Mutations in a minibinder against the chaperone Skp

The target is the outer membrane chaperone Skp from Nonlabens, possibly a single domain of it.

Target sequence: MKQVRNLIAAIALVFAGSTAVNAQATPSKVCHVASQELVEALPDAIAAEKQLKKLAKNYDTKLAEMDREIQTRFQNAQREAPNKTDEENERVRTEILQGQEKLQDYYQKSQEAMAQKRVDLLKPLYQKVKDAIFKVARAKGFDYVLDSTTGTGIIMADGYDLTPDVKAELGIK

Starting minibinder sequence: MSEKRRKLLEKLWELYPHLVKAFYEFREAKDDDDDDDDDDDDDDKEVALMILMKLMEILRKQMVDLLFGDPDD

Here is the predicted structure of the unmutated complex.
Amino acid sequence: MKQVRNLIAAIALVFAGSTAVNAQATPSKVCHVASQELVEALPDAIAAEKQLKKLAKNYDTKLAEMDREIQTRFQNAQREAPNKTDEENERVRTEILQGQEKLQDYYQKSQEAMAQKRVDLLKPLYQKVKDAIFKVARAKGFDYVLDSTTGTGIIMADGYDLTPDVKAELGIK
Amino acid sequence: MSEKRRKLLEKLWELYPHLVKAFYEFREAKDDDDDDDDDDDDDDKEVALMILMKLMEILRKQMVDLLFGDPDD
């Protein structure tokens, strides 16, 4: 009785020890997501691109108008210069140079405004997708989400594709 | 007043509107190329547009200098 009880206790300790060793951290759960596909599918991303194209066209229209005005002033100055005094021609020269500086300044400002507008429109969309990825991945118990759009970070893509789940969360499809 | 200066001005005046037209046509054309992948063509196009804008600036300034500048400079 006593030897059998001790043998049973020893066997239980071996099994308990085996389960304790196997109770070490489980492998991390990894999935992948096509994050750029998610951003590009957002209705707001499509609208942002259209808004940027419209803004660019508006700047180009104004720049072309300013250029035509400078060309017209130059053509008039060329016609009138032989009939004007040196003082009058210097005044016209200064006006044309000021118009050229205004054109160049407007071009630089338009480029800066376009860059800033792109950031303002796209940054919240990338954040929205990132938040949706985080929420969905956490709810499904994933520890890591690989961005499959990079191509350099994934050699084999047989793992779980989170993209359809994130699309559902974002209300696209 | 120089004949040489006047002829150069006439040539630049003839060239400048074509350069302006080329700039805006080239800028608009980037919207029609959907088939390009992740090529760096957009970076090359932006550099080309910057060069064209600089050429337009240089030509405008040179035309003013030819029209109103002193013959010595």

All structures and binding effects described here are computed predictions, not measurements.

1. The first mutant carries E57->K in binder helix 2, and its predicted affinity falls below that of the baseline (the best design so far, here the starting sequence). Lysine rests against target Q104 just as glutamate does. Elsewhere, binder D65 gains a salt bridge to target R93, while binder Y16 loses its packing against target D67. These shifts do not clearly explain the cost of reversing the charge.

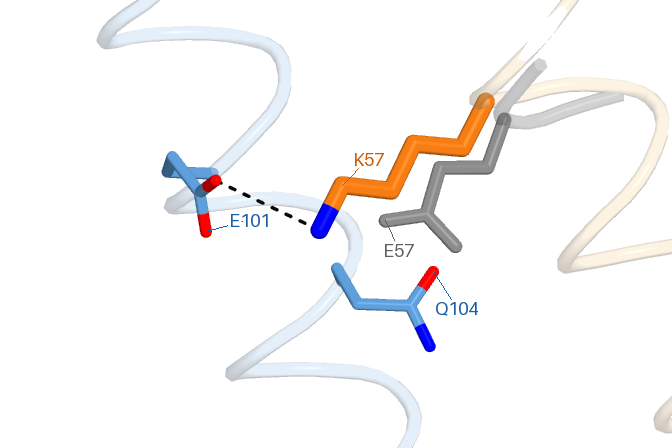
E57->K beside target E101 and Q104, with the old side chain in gray, the new one in orange and target residues in blue. Here and below, any dashes link polar atoms that lie close in one sampled model; the text follows the consensus of the predictions, so the two can differ.

2. Combining M63->Q and F68->Y in helix 2 is strongly disfavored by the calculation. In the baseline, binder M63 lies against target F74, and binder F68 nestles among target N89, V92, R93 and I96. The mutant cannot be placed reliably on the target. Both mutations add polarity to nonpolar side chains, which could be costly, but this pair cannot apportion the blame.

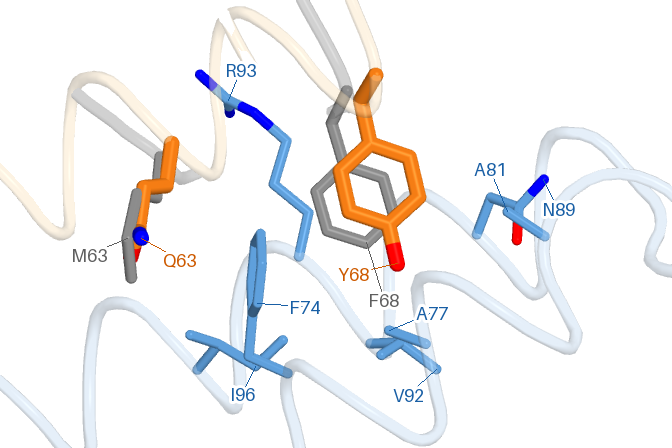
M63->Q and F68->Y, with target F74, A77, N89, V92, R93 and I96.

3. With R27->V in helix 1 and V64->A in helix 2, computed binding goes down sharply. Binder R27 normally forms a salt bridge with target D60 and a hydrogen bond with Q111, while binder V64 sits against target F74, R93 and L97. No dependable binding arrangement emerges for the mutant. Valine cannot make arginine's polar bonds and alanine fills less space than valine, so either change could be responsible.

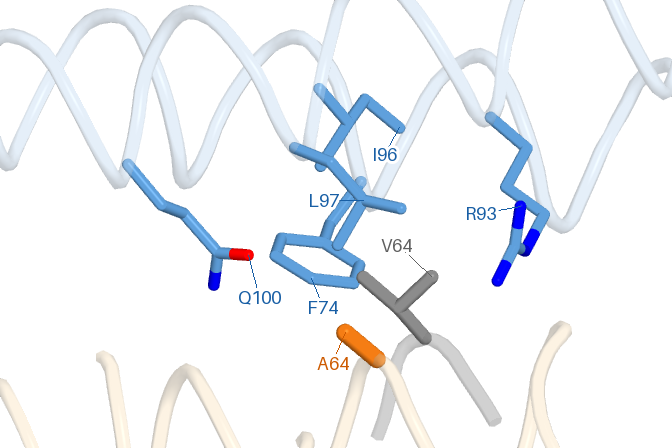
V64->A among target F74, R93, I96, L97 and Q100.

4. The mutant with M53->L alone, in helix 2, is expected to be a much weaker binder. The baseline methionine leans on the ring of target Y107, whereas the model finds no trustworthy placement for the leucine mutant. Both side chains are hydrophobic, so shape may be the difficulty, although there are no new contacts with which to check that idea.

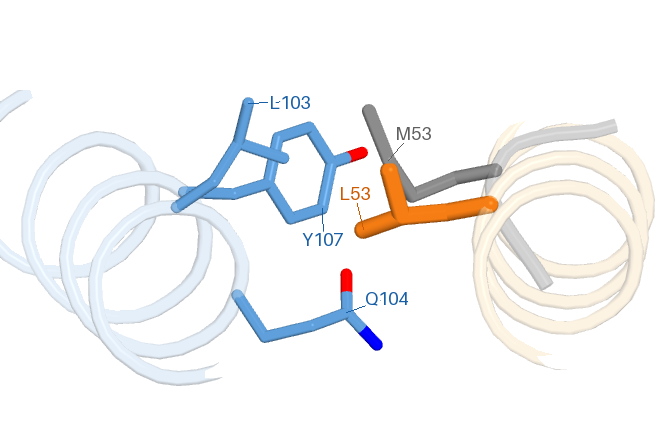
M53->L near target L103, Q104 and Y107.

5. Predicted affinity falls when Y16->Q in helix 1 accompanies F68->Y in helix 2. Binder Y16 hydrogen-bonds to target D67 and lies against D67 and Q71; glutamine loses that bond and only grazes target Q71 and F74. Binder Y68 retains target N89 and R93 but lets go of V92 and I96. Nearby, binder W13 separates from target Q71, and new hydrogen bonds from binder Y24 and R60 apparently fail to compensate.

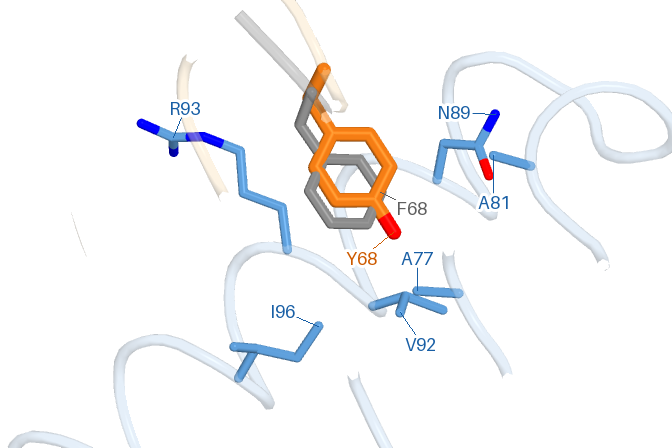
F68->Y with target A77, A81, N89, V92, R93 and I96.

6. Introducing E46->Y and M53->Y into helix 2 leaves computed binding about the same, so the baseline stands. Binder position 46 only brushes target Q111 with either side chain. Binder Y53 keeps the contact with target Y107, and binder D65 picks up a salt bridge to target R93. Since tyrosine is accommodated here and leucine is not, bulk alone is unlikely to explain mutant 4.

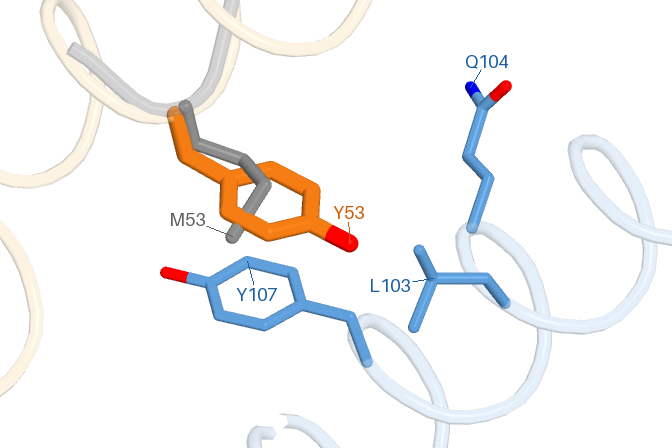
M53->Y alongside target L103, Q104 and Y107.

7. The calculation heavily disfavors D31->N in helix 1 together with V64->P in helix 2. Binder D31 ordinarily touches target K53, and binder V64 meets target F74, R93 and L97, but the mutant's position on the target is uncertain. Proline lacks a backbone amide hydrogen and tends to disrupt helices. That makes it the likelier cause, though the two mutations are not separated.

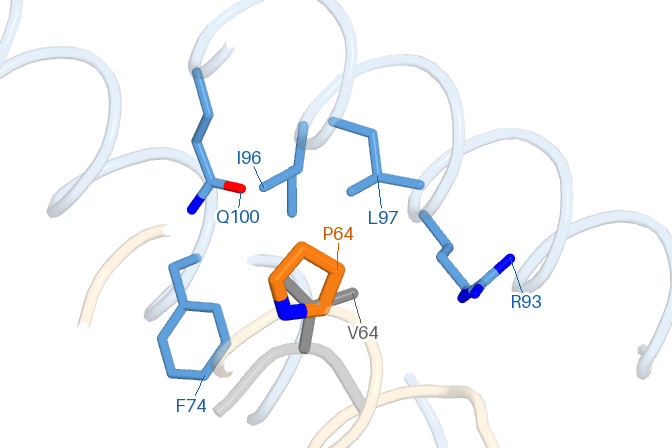
V64->P in the vicinity of target F74, R93, I96, L97 and Q100.

8. On its own, F68->Y in helix 2 leaves predicted affinity essentially unchanged and is not retained. The tyrosine stays against target N89 and R93 while giving up phenylalanine's contacts with V92 and I96, apparently at little net cost. This suggests that the losses in mutants 2 and 5 stem mainly from M63->Q and Y16->Q, respectively.

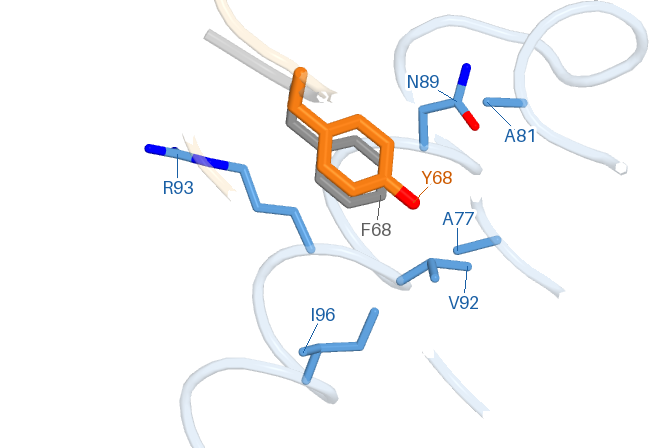
F68->Y facing target N89, V92, R93 and I96.

9. With D31->R in helix 1, predicted affinity rises. Aspartate simply rests against target K53. Arginine makes a backbone hydrogen bond with that residue, lies along target A56 and forms a salt bridge with target D60. Binder D34 also pairs with target K53, while binder R27 loses its packing against D60 but keeps its salt bridge. A long, positive side chain plausibly suits this spot because it reaches the acidic D60. D31->R is carried forward into a new baseline.

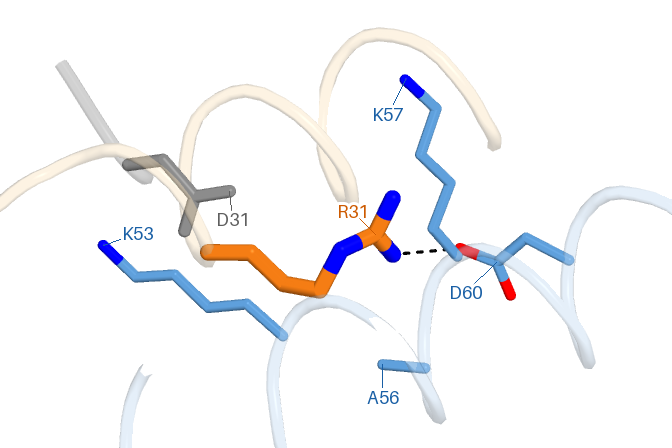
D31->R with target K53, A56, K57 and D60.

10. Computed binding goes down steeply with F23->M in helix 1. Binder F23 sits against target Y107, but methionine holds no consistent contact with the target. The salt bridge between binder D34 and target K53 also disappears. A rigid aromatic ring probably offers Y107 a broad surface that a flexible chain cannot reproduce from this position.

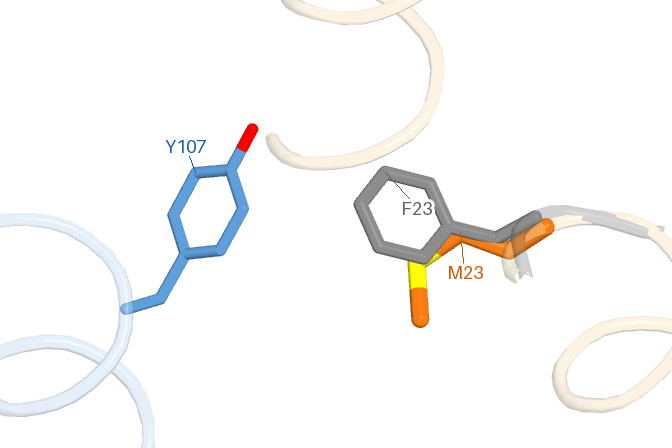
F23->M next to target Y107.

11. The mutation M63->E in helix 2 is strongly disfavored by the calculation. Methionine covers part of target F74, and with glutamate the model yields no reliable complex. Burying a carboxylate against a nonpolar ring would cost it its water without supplying a partner. Together with the glutamine in mutant 2, this implies that binder position 63 prefers a hydrophobic side chain.

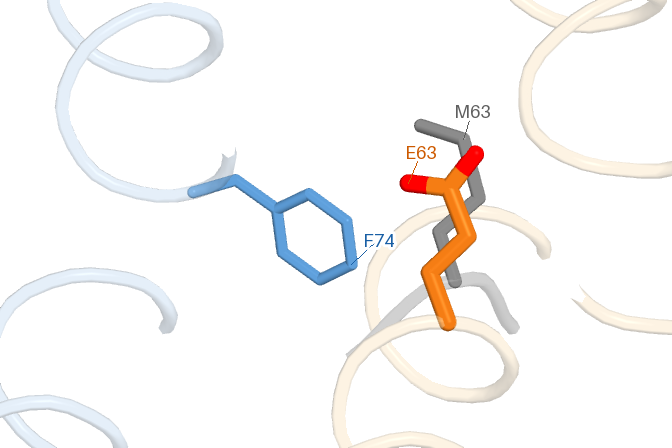
M63->E opposite target F74.

12. A mutant bearing L67->M in helix 2 is expected to be a weaker binder. Methionine touches the same target residues as leucine, namely F74, A77 and Q78, so the contacts do not account for the decline. Leucine's compact, branched shape may simply fit this surface more closely.

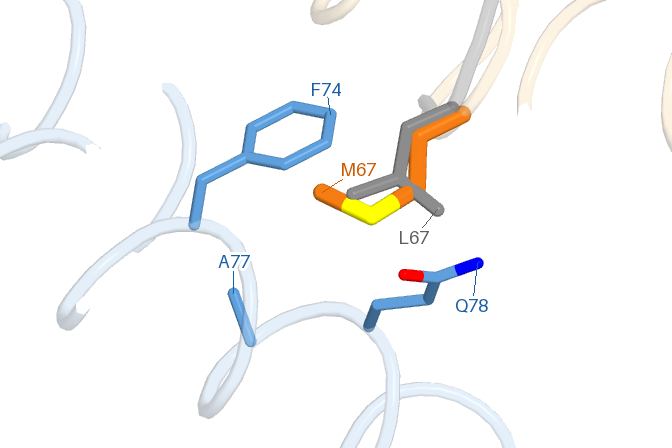
L67->M against target F74, A77 and Q78.

13. Pairing Y16->F in helix 1 with E57->K in helix 2 lowers predicted affinity. Without the hydroxyl, binder F16 cannot hydrogen-bond to target D67 and makes only glancing contact with it. Binder K57 moves from target Q104 to Q100 and forms a salt bridge with E101, while binder W13 loses target Q71. The new charge pair is evidently not enough. Because E57->K is already unfavorable alone, the share due to Y16->F is unclear.

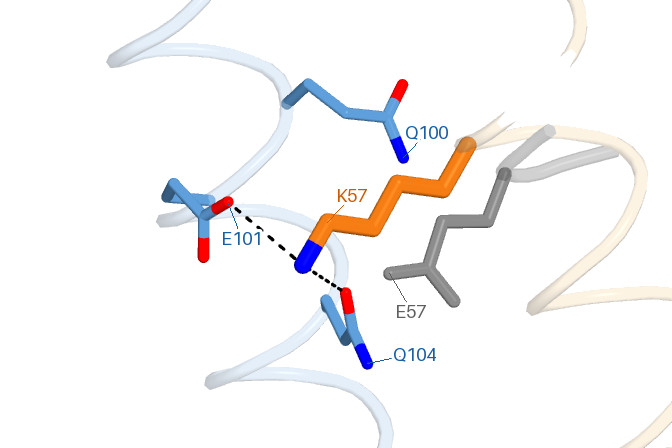
E57->K with target Q100, E101 and Q104.

14. When Y24->R in helix 1 joins L67->Q in helix 2, computed binding goes down by a wide margin. Binder Y24 spans target D60, L63 and A64; arginine abandons that patch and approaches the similarly charged target R68. Binder Q67 keeps target F74 and Q78, hydrogen-bonding to the latter, but loses A77. Binder L9, V20 and R31 also shed contacts. Charge repulsion and poorer nonpolar packing could both contribute.

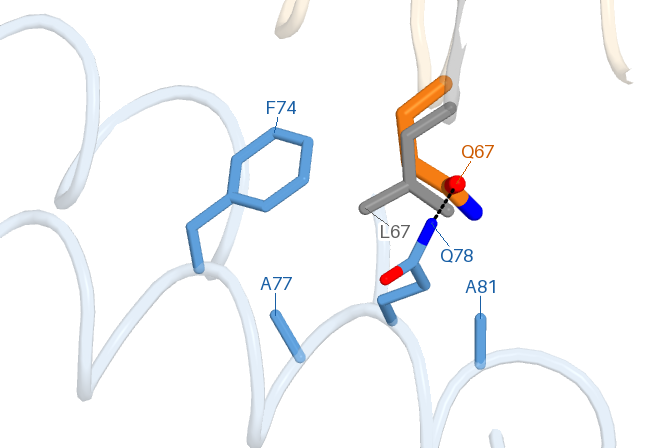
L67->Q with target F74, A77, Q78 and A81.

15. The combination of Y16->H in helix 1 and M53->V in helix 2 is disfavored by the calculation. Histidine preserves the hydrogen bond to target D67 and the contact with Q71, though it no longer lies against D67. Valine still reaches target Y107. Binder R60 gains contacts with target I70 and Q71, but binder V20, Y24 and D34 lose contacts with target D67, L63 and K53, respectively. The smaller side chains may fit more loosely, and neither can be singled out.

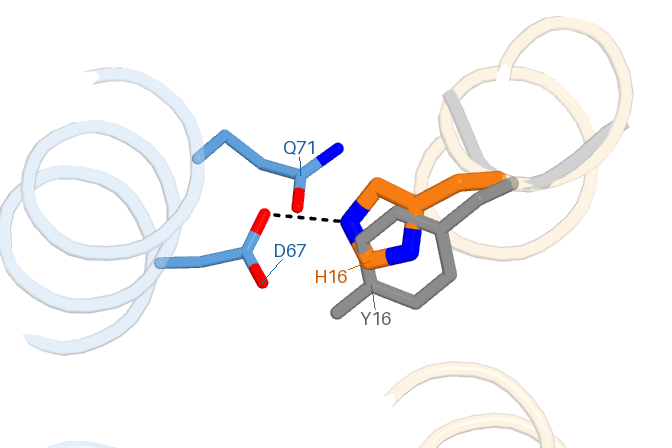
Y16->H beside target D67 and Q71.

16. The mutant with Y24->F in helix 1 and R60->L in helix 2 is expected to be a stronger binder. Binder F24 covers target D60, L63 and A64 as tyrosine does. Binder L60 gives up arginine's salt bridge to target D67 and backbone hydrogen bond with Q100, but stays against Q100 and reaches the hydrophobic I70 and I96. Binder R27 gains packing against target D60 and Y107, and binder M53 against target L103, while binder Y16 and F68 lose packing against target D67 and I96, respectively. Better nonpolar burial is a plausible explanation, although neither mutation is tested alone. Both enter the baseline, alongside D31->R.

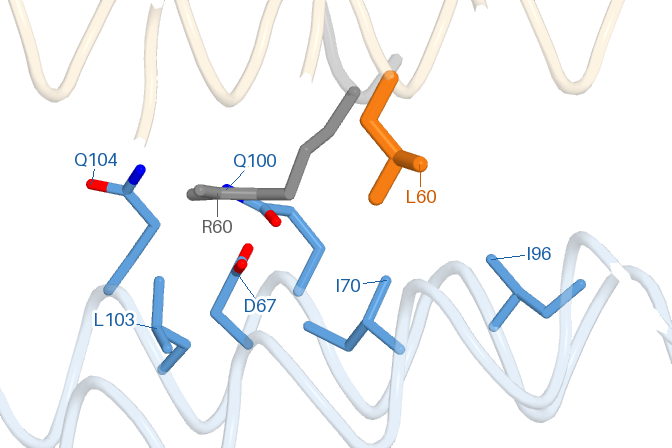
R60->L among target D67, I70, I96, Q100, L103 and Q104.

17. Predicted affinity falls with L60->A and V64->A, both in helix 2. Binder A60 keeps target Q100 but no longer reaches I70 or I96, and binder A64 keeps target F74 but loses R93 and L97. Binder L9 and L67 also part from F74, although binder F68 regains target I96. The two short side chains probably leave this hydrophobic surface underfilled, and the baseline is kept.

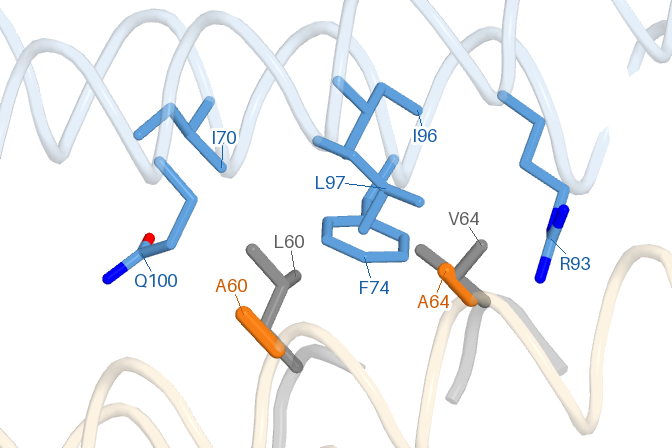
L60->A and V64->A with target I70, F74, R93, I96, L97 and Q100.

18. Making K54->Q and F68->Y in helix 2 has no clear effect on computed binding, and neither is adopted. Binder K54 has no persistent target contact, and glutamine only skims target Q104. Binder Y68 again holds target N89 and R93, this time losing A77 and V92, while binder M53 slips off target L103. The result agrees with the tolerance for tyrosine seen in mutant 8.

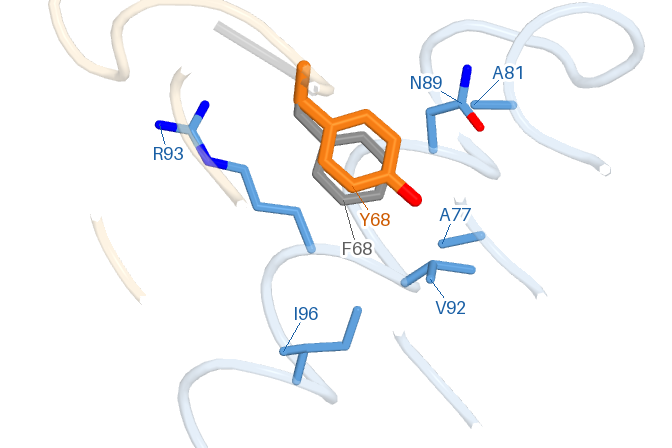
F68->Y surrounded by target A77, A81, N89, V92, R93 and I96.

The best design overall is mutant 16, which differs from the start by Y24->F, D31->R and R60->L. Its interface is modelled with confidence, and its predicted binding is far better than that of the starting design.

Final sequence: MSEKRRKLLEKLWELYPHLVKAFFEFREAKRDDDDDDDDDDDDDKEVALMILMKLMEILLKQMVDLLFGDPDD

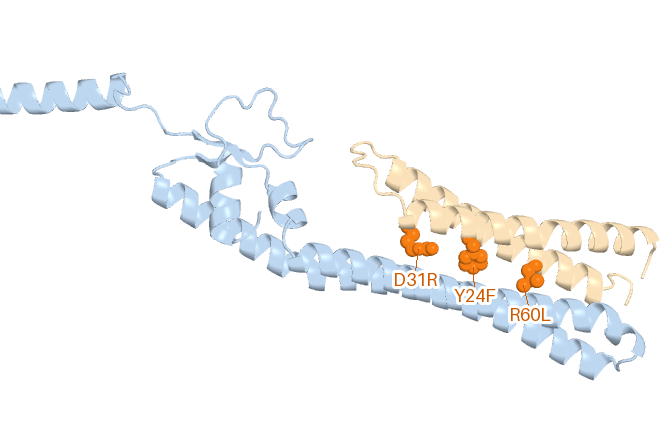
The whole final complex, with the target in pale blue, the binder in pale orange and the side chains that differ from the start as orange spheres.

For this target, the predictions favor a well-filled hydrophobic surface around F74 and the nearby I70, I96 and L97. Binder helix 2 supplies it through L60, M63, V64, L67 and F68, helped by L9 and W13 of helix 1. Methionine is preferred at binder position 63 and leucine at 67, whereas 68 accepts phenylalanine or tyrosine. Target Y107 is best served by an aromatic ring at binder position 23 and methionine at 53, where tyrosine also appears tolerable. Binder F24 covers target L63 and A64, though its benefit is seen only together with L60.

Among polar contacts, the predictions favor arginine at binder position 31, joining R27 at target D60, while binder D34 pairs with target K53. They also support keeping binder Y16, which hydrogen-bonds to target D67, and binder E57, which lies against target Q100 and Q104.

The single mutations to avoid, by these calculations, are F23->M, M53->L, E57->K, M63->E and L67->M. Evidence from paired mutations also counts against replacing binder Y16 or R27, placing arginine at 24 near target R68, putting glutamine at 63 or 67, shrinking 60 and 64 to alanine, and introducing proline at 64.